Engineer: The target is the sulfur carrier subunit of molybdopterin synthase from an unclassified Chloroflexota bacterium.

Target sequence: MNIEIAIPPFLQPLTGNVKQLSVSGGTVSACLDDLVKRYPGLKERLFGRDGQLPKGINVFINGKNVYPDGLSGPVHVGDKIHISYVVLGG

The starting design, an 88-residue helical minibinder: SSKQLERALGLVLFIIQDLNRGYPPDEIIKFDKAYIKYLKEPESIKVALKGVKKVLKSMKGEDEKEKRKILRELIKAIEKRLKEVEAQ

Backbone model:
Amino acid sequence: MNIEIAIPPFLQPLTGNVKQLSVSGGTVSACLDDLVKRYPGLKERLFGRDGQLPKGINVFINGKNVYPDGLSGPVHVGDKIHISYVVLGG
Amino acid sequence: SSKQLERALGLVLFIIQDLNRGYPPDEIIKFDKAYIKYLKEPESIKVALKGVKKVLKSMKGEDEKEKRKILRELIKAIEKRLKEVEAQ
Repeated sequence: MNIEIAIPPFLQPLTGNVKQLSVSGGTVSACLDDLVKRYPGLKERLFGRDGQLPKGINVFINGKNVYPDGLSGPVHVGDKIHISYVVLGG
Repeated sequence: SSKQLERALGLVLFIIQDLNRGYPPDEIIKFDKAYIKYLKEPESIKVALKGVKKVLKSMKGEDEKEKRKILRELIKAIEKRLKEVEAQ
């Protein structure tokens, strides 16, 4: 039941500087729900009132981007999820 | 530092998303002002300031008066933060 989530630096202030943690859930979205349940301030930044991730954020499973259409997709024990800020052209 | 730069870009992202989601102006200002305190390096704060000023410059429509007002308030707060950090 252990899914690892890595917290990017721009979200770490909202998790008390936790850099990664284990979550549970059968889908990517369920894992994200578990994460924000533990950190309500993070819920406002990730989901807002509309329940949608911001356009500037991507979600990866084992290095594969699954946002936006793959959040209902399955996760398996040992998967690693990370949240990333999209680098806008600089 | 790279962590501070990422936080600065994250602030710009959060401001853009808050405006697009249409939250009340006082909630946007309160929420994004609270994040500014996590910016602790002058160069990273300058990046955030430049980013928010670019957003303001892009908003020229009559229907965007409220958004411009919010952005000006946030710019003042970021400028205040820069001065505080530079005085340390």

What is the site like?

Analyst: It combines nonpolar target residues, including P9, F10, P13, I57 and Y85, with a charged stretch containing E44, R45, R49 and D50. The binder's first two helices face it. Every structure and binding effect we discuss is predicted by computation, not measured. From here on, residues are the binder's unless marked as the target's.

Engineer: What does E6Y do?

Analyst: It ranks worse. E6, in helix 1, lies against target P9 and F10 and hydrogen-bonds to the latter's backbone. The mutant has no reliable pose, but a bulky ring may fit poorly here.

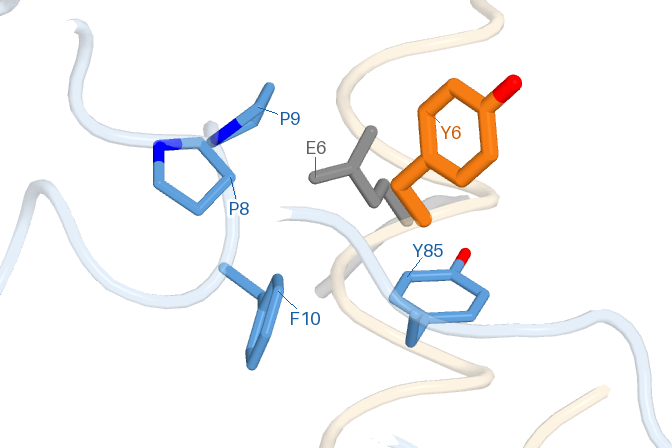
E6Y, with the old side chain gray, the new one orange, and target P8, P9, F10 and Y85 blue. The close-ups each come from a single predicted structure, whose polar contacts are dashed; only those that persist from model to model count as bonds in the text.

Engineer: And K69E?

Analyst: It is predicted to be tolerated, without benefit, so K69 stays. Neither side chain at this helix 4 position holds a target contact, which probably explains the indifference to charge.

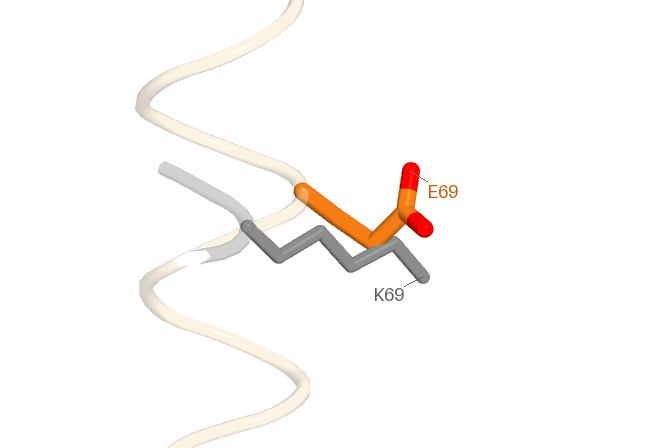
K69E, with no target residue near enough to draw.

Engineer: How does R7M/G10W/L13H fare?

Analyst: The calculation disfavors it. Along helix 1, R7 hydrogen-bonds to the backbone of target P9, G10 grazes target F10 and Y85, and L13 rests on target I57 and Y85. Tryptophan may crowd the interface and histidine may spoil nonpolar packing, but the pose is uncertain and their effects are inseparable.

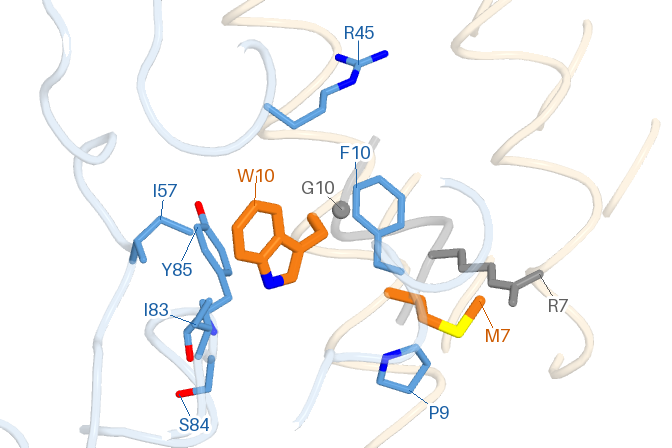
R7M and G10W near target P9, F10, I57 and Y85.

Engineer: What about Y35E?

Analyst: The predicted effect is negative. Y35 reaches from helix 2 to hydrogen-bond with the backbone of target F10. The mutant cannot be placed reliably; glutamate plausibly lacks the reach and hydroxyl for that bond.

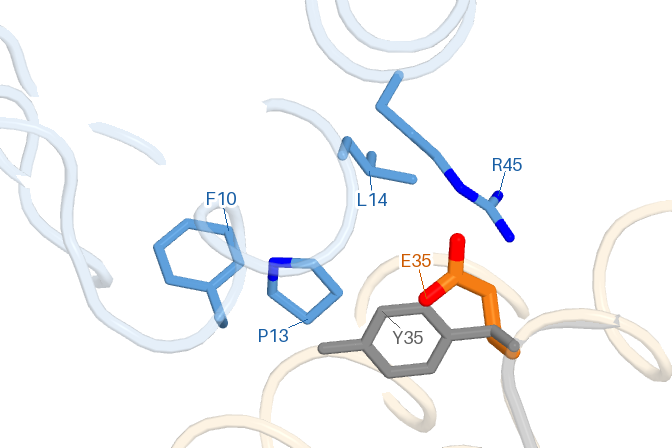
Y35E laid onto the earlier design's pose, with target F10, P13, L14 and R45.

Engineer: And F14E?

Analyst: It ranks far worse. The F14 ring, on helix 1, sits against target F10 and R45. No dependable pose emerges, but a charge seems a poor substitute for that packing, even beside an arginine.

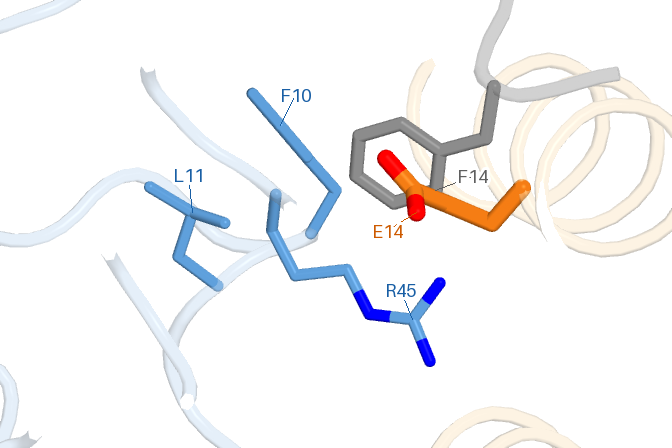
F14E near target F10, L11 and R45.

Engineer: What happens with E6K/Y23H/F31A?

Analyst: It ranks about the same and is not kept. K6 retains only the contact with target P9. In the loop, H23 hydrogen-bonds to target E44, whereas Y23 engages target R49. A31, in helix 2, loses the packing against target E44 and R45. Elsewhere some packing disappears, while R7 gains hydrogen bonds to target Q12 and N17, so gains may offset losses.

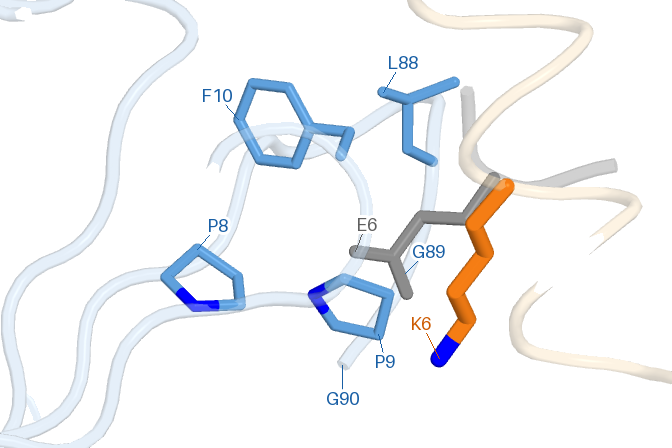
E6K with target P9, F10 and L88.

Engineer: How about F14M?

Analyst: It is predicted to be damaging. Its pose is unresolved, but methionine is nonpolar too, which suggests that target F10 and R45 prefer a flat aromatic ring.

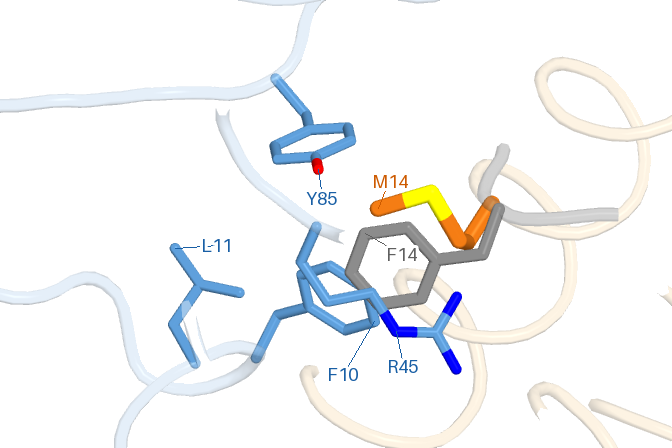
F14M near target F10, L11, R45 and Y85.

Engineer: And R21S/F31D/Y35W?

Analyst: This mutant ranks worse. R21, in helix 1, forms a salt bridge with target D50 and a hydrogen bond to the backbone of target Q52. Serine is probably too short for either, but F31's packing and Y35's hydrogen bond are also at stake, and there is no trustworthy pose to consult.

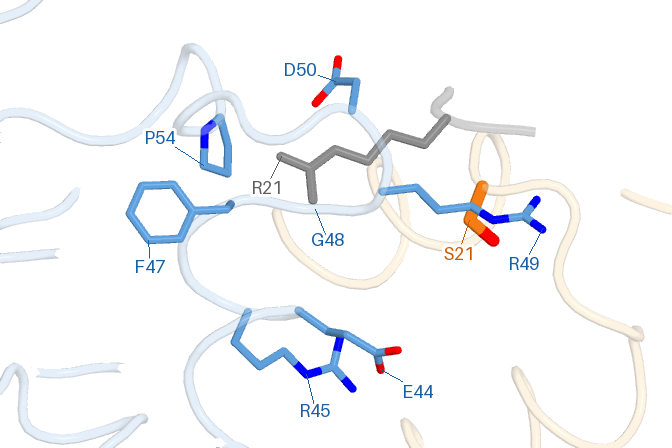
R21S near target R45, R49, D50 and P54.

Engineer: What does R7W/R21I/Y35L give?

Analyst: It is strongly disfavored by the calculation. All three original residues hydrogen-bond to the target's backbone, and the replacements are largely nonpolar. Losing those anchors together is a plausible cause, though the new arrangement is uncertain.

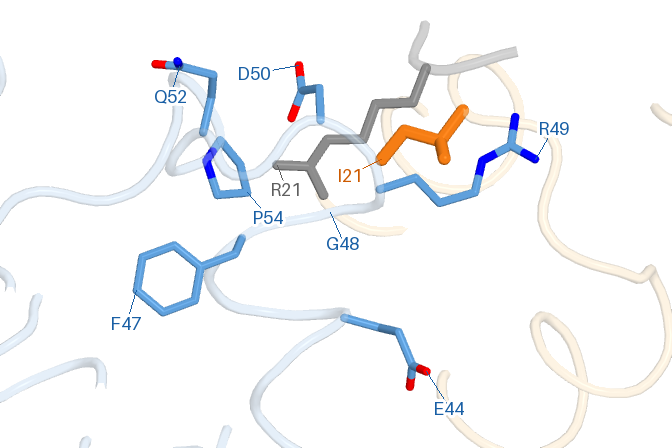
R21I near target R49, D50, Q52 and P54.

Engineer: And K3D?

Analyst: It ranks better and replaces the starting design as the incumbent. Both side chains touch target P9 from the start of helix 1, but lysine puts a positive charge near target K19. Aspartate probably relieves that repulsion.

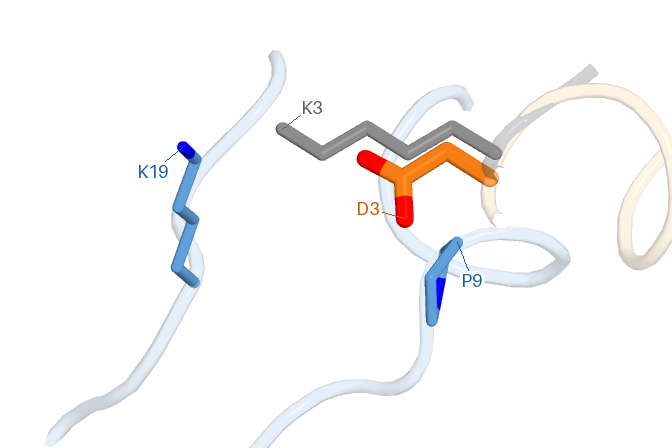
K3D with target P9 and K19.

Engineer: What does R7V do on that background?

Analyst: The predicted effect is positive, so the incumbent becomes K3D/R7V. Valine gives up arginine's hydrogen bond and its contact with target P13, and nestles against target P9. L13, F14 and Y38 gain packing against target P54, L14 and N17 respectively, while Y23 and E27 release target R49. The added packing seems to outweigh the lost polar contacts.

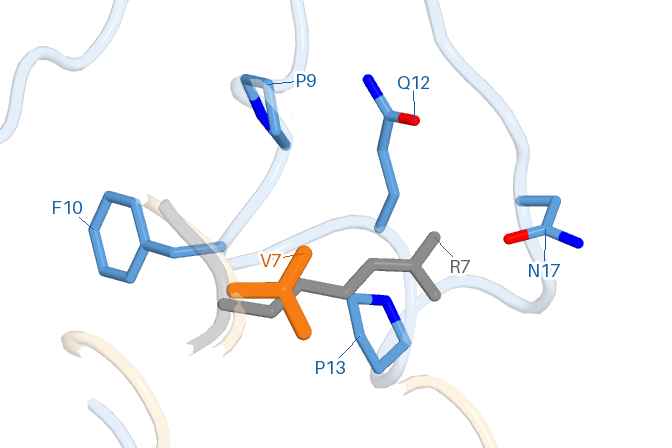
R7V near target P9, F10, P13 and N17.

Engineer: How about D32N?

Analyst: It is disfavored. The salt bridge from D32, in helix 2, to target R45 becomes a hydrogen bond. Other contacts come and go, but since the side chains are similar in size, the lost charge is the likely cause.

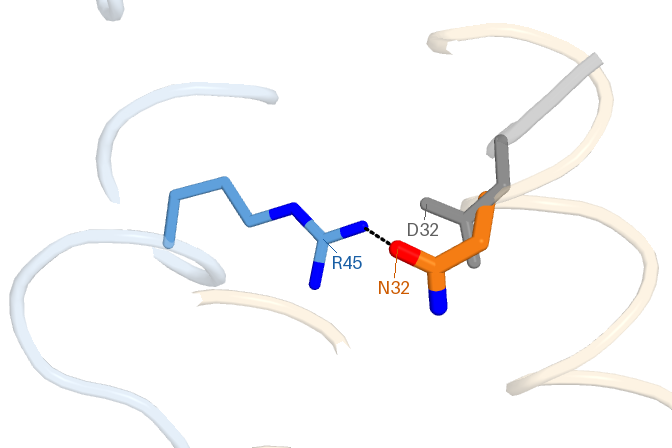
D32N with target R45.

Engineer: And E6D/L9G/Q17N?

Analyst: It is predicted to be advantageous, and all three helix 1 mutations join the incumbent. D6 keeps glutamate's contacts and adds packing and hydrogen bonds with target Y85. G9 gives up leucine's contact with target V87, and the neighboring G10 backbone gains a hydrogen bond to target Y85. N17 still touches target P54 and now bonds to the backbone of target K55. Some packing is lost elsewhere. Smaller side chains may let the helix settle closer, but no single mutation can take the credit.

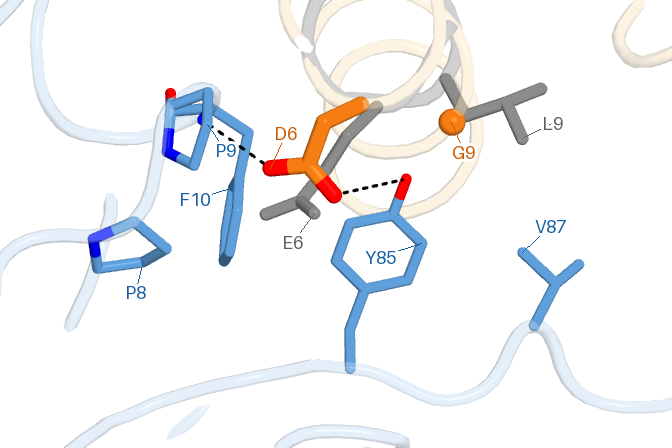
E6D and L9G near target P9, F10, Y85 and V87.

Engineer: What about L5E?

Analyst: The predicted effect is neutral, and the incumbent stays. Either side chain at this helix 1 position only brushes target Y85, so little appears to depend on it.

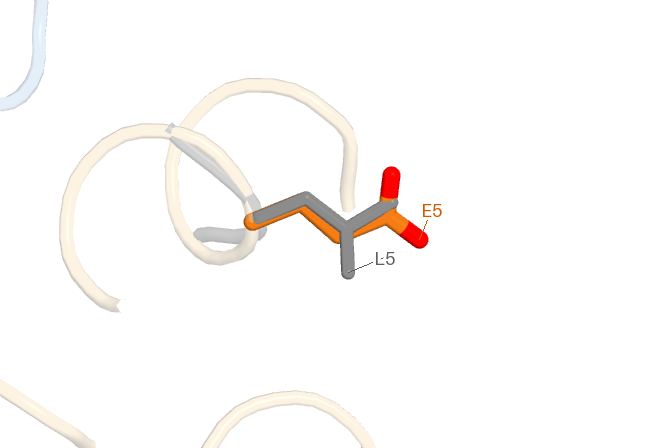
L5E, with no target residue near enough to draw.

Engineer: How does N17E/R21M/Y35M fare?

Analyst: It ranks far worse. It replaces the residues that bond to the backbone at target K55, Q52 and F10, and removes the charge that pairs with target D50. Without a credible pose, I can only infer that these polar links matter collectively.

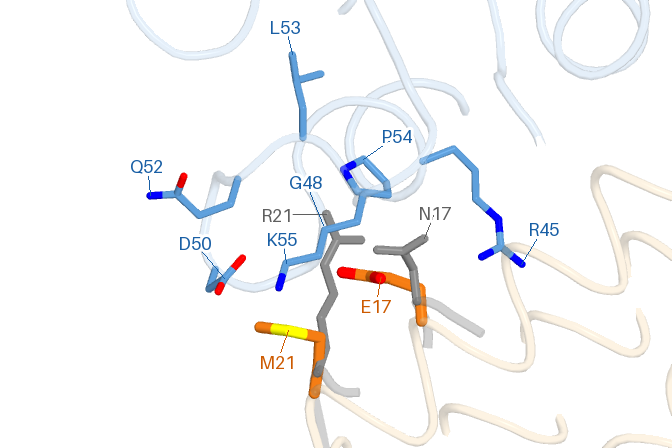
R21M and N17E near target D50, Q52, P54 and K55.

Engineer: And D3P?

Analyst: It is predicted to be tolerated, with no clear gain, so D3 stays. Proline still meets target P9, and Y38 picks up target L14. This suggests that removing lysine matters more here than adding a negative charge.

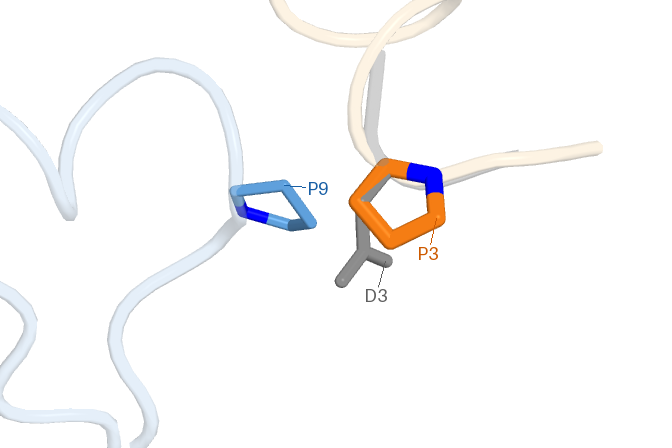
D3P with target P9.

Engineer: What happens with G9F/Y38H/D63K?

Analyst: The calculation disfavors it. F9 now presses against target Y85, which loses its hydrogen bonds with the D6 and G10 backbones and its contact with L13. H38, in helix 2, still touches target P13, and loop position 63 has no lasting contact either way. Crowding by F9 is plausible, but this mutant does not isolate it.

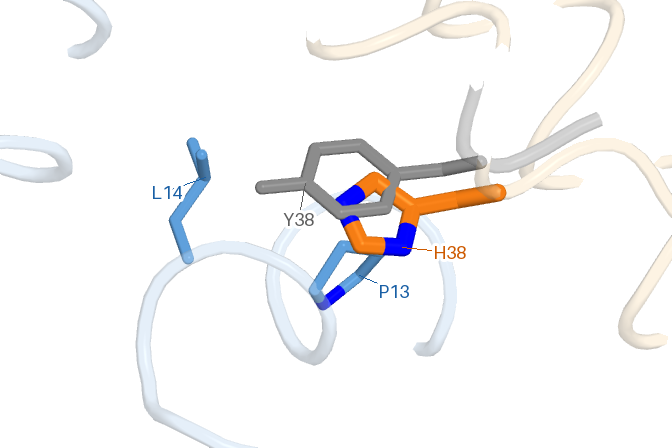
Y38H with target P13 and L14.

Engineer: And V7A?

Analyst: The predicted effect is strongly negative. V7 only skims target P9 and F10 in the incumbent, and alanine skims just the latter, so direct contacts do not explain so large a drop. Although F14 and R21 gain contacts, D6 loses a hydrogen bond to target Y85 and N17 loses its bond to target K55. Valine may help position the helix.

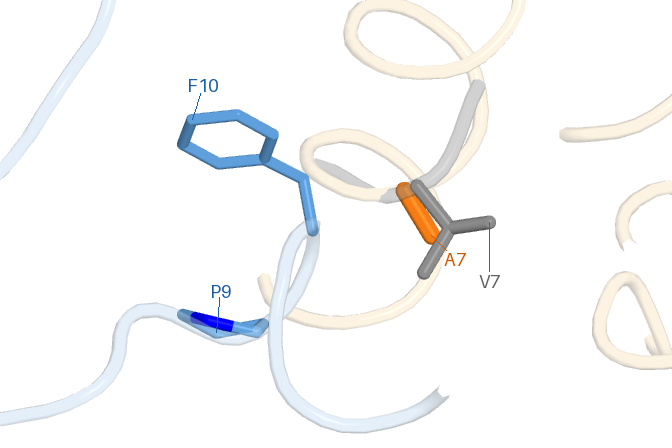
V7A with target P9 and F10.

Engineer: Which design is best overall?

Analyst: K3D/E6D/R7V/L9G/Q17N, which ranks far better than the start and has a confidently predicted interface.

Its sequence: SSDQLDVAGGLVLFIINDLNRGYPPDEIIKFDKAYIKYLKEPESIKVALKGVKKVLKSMKGEDEKEKRKILRELIKAIEKRLKEVEAQ

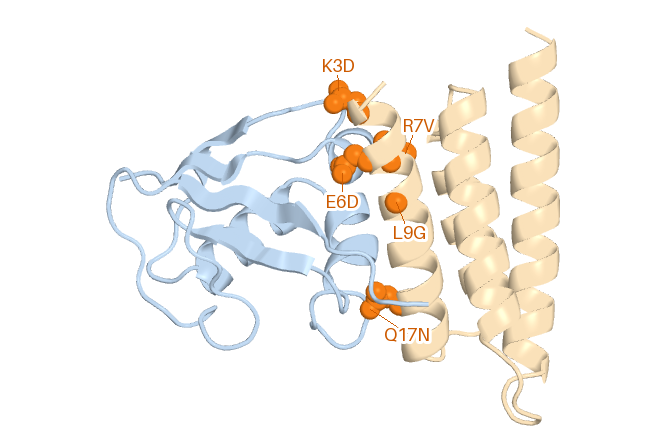
The whole final complex, with the target pale blue, the binder pale orange, and side chains that differ from the start as orange spheres.

Engineer: What does this target want from a binder?

Analyst: The predictions favor a nonpolar center, with aromatic F14 against target F10 and R45, and L13 against target I57 and Y85. They favor compact residues around it: V7, glycines at 9 and 10 beside target Y85, and D6 and N17 as short hydrogen-bonding groups. Of these compact residues, only V7 is supported by single mutations.

Around that center, charges are complementary: D18 and D32 meet target R45, E27 meets target R49, and R21 meets target D50. Y23 and Y35 hydrogen-bond to the target's backbone, with Y35 appearing harder to replace.

The predictions disfavor lysine at 3, near target K19, where aspartate or proline serves. They also argue against tyrosine at 6, alanine at 7, losing the ring at 14, neutralizing D32 and glutamate at 35. On the weaker evidence of combined mutations, they disfavor bulk at 9 or 10 and replacing R21.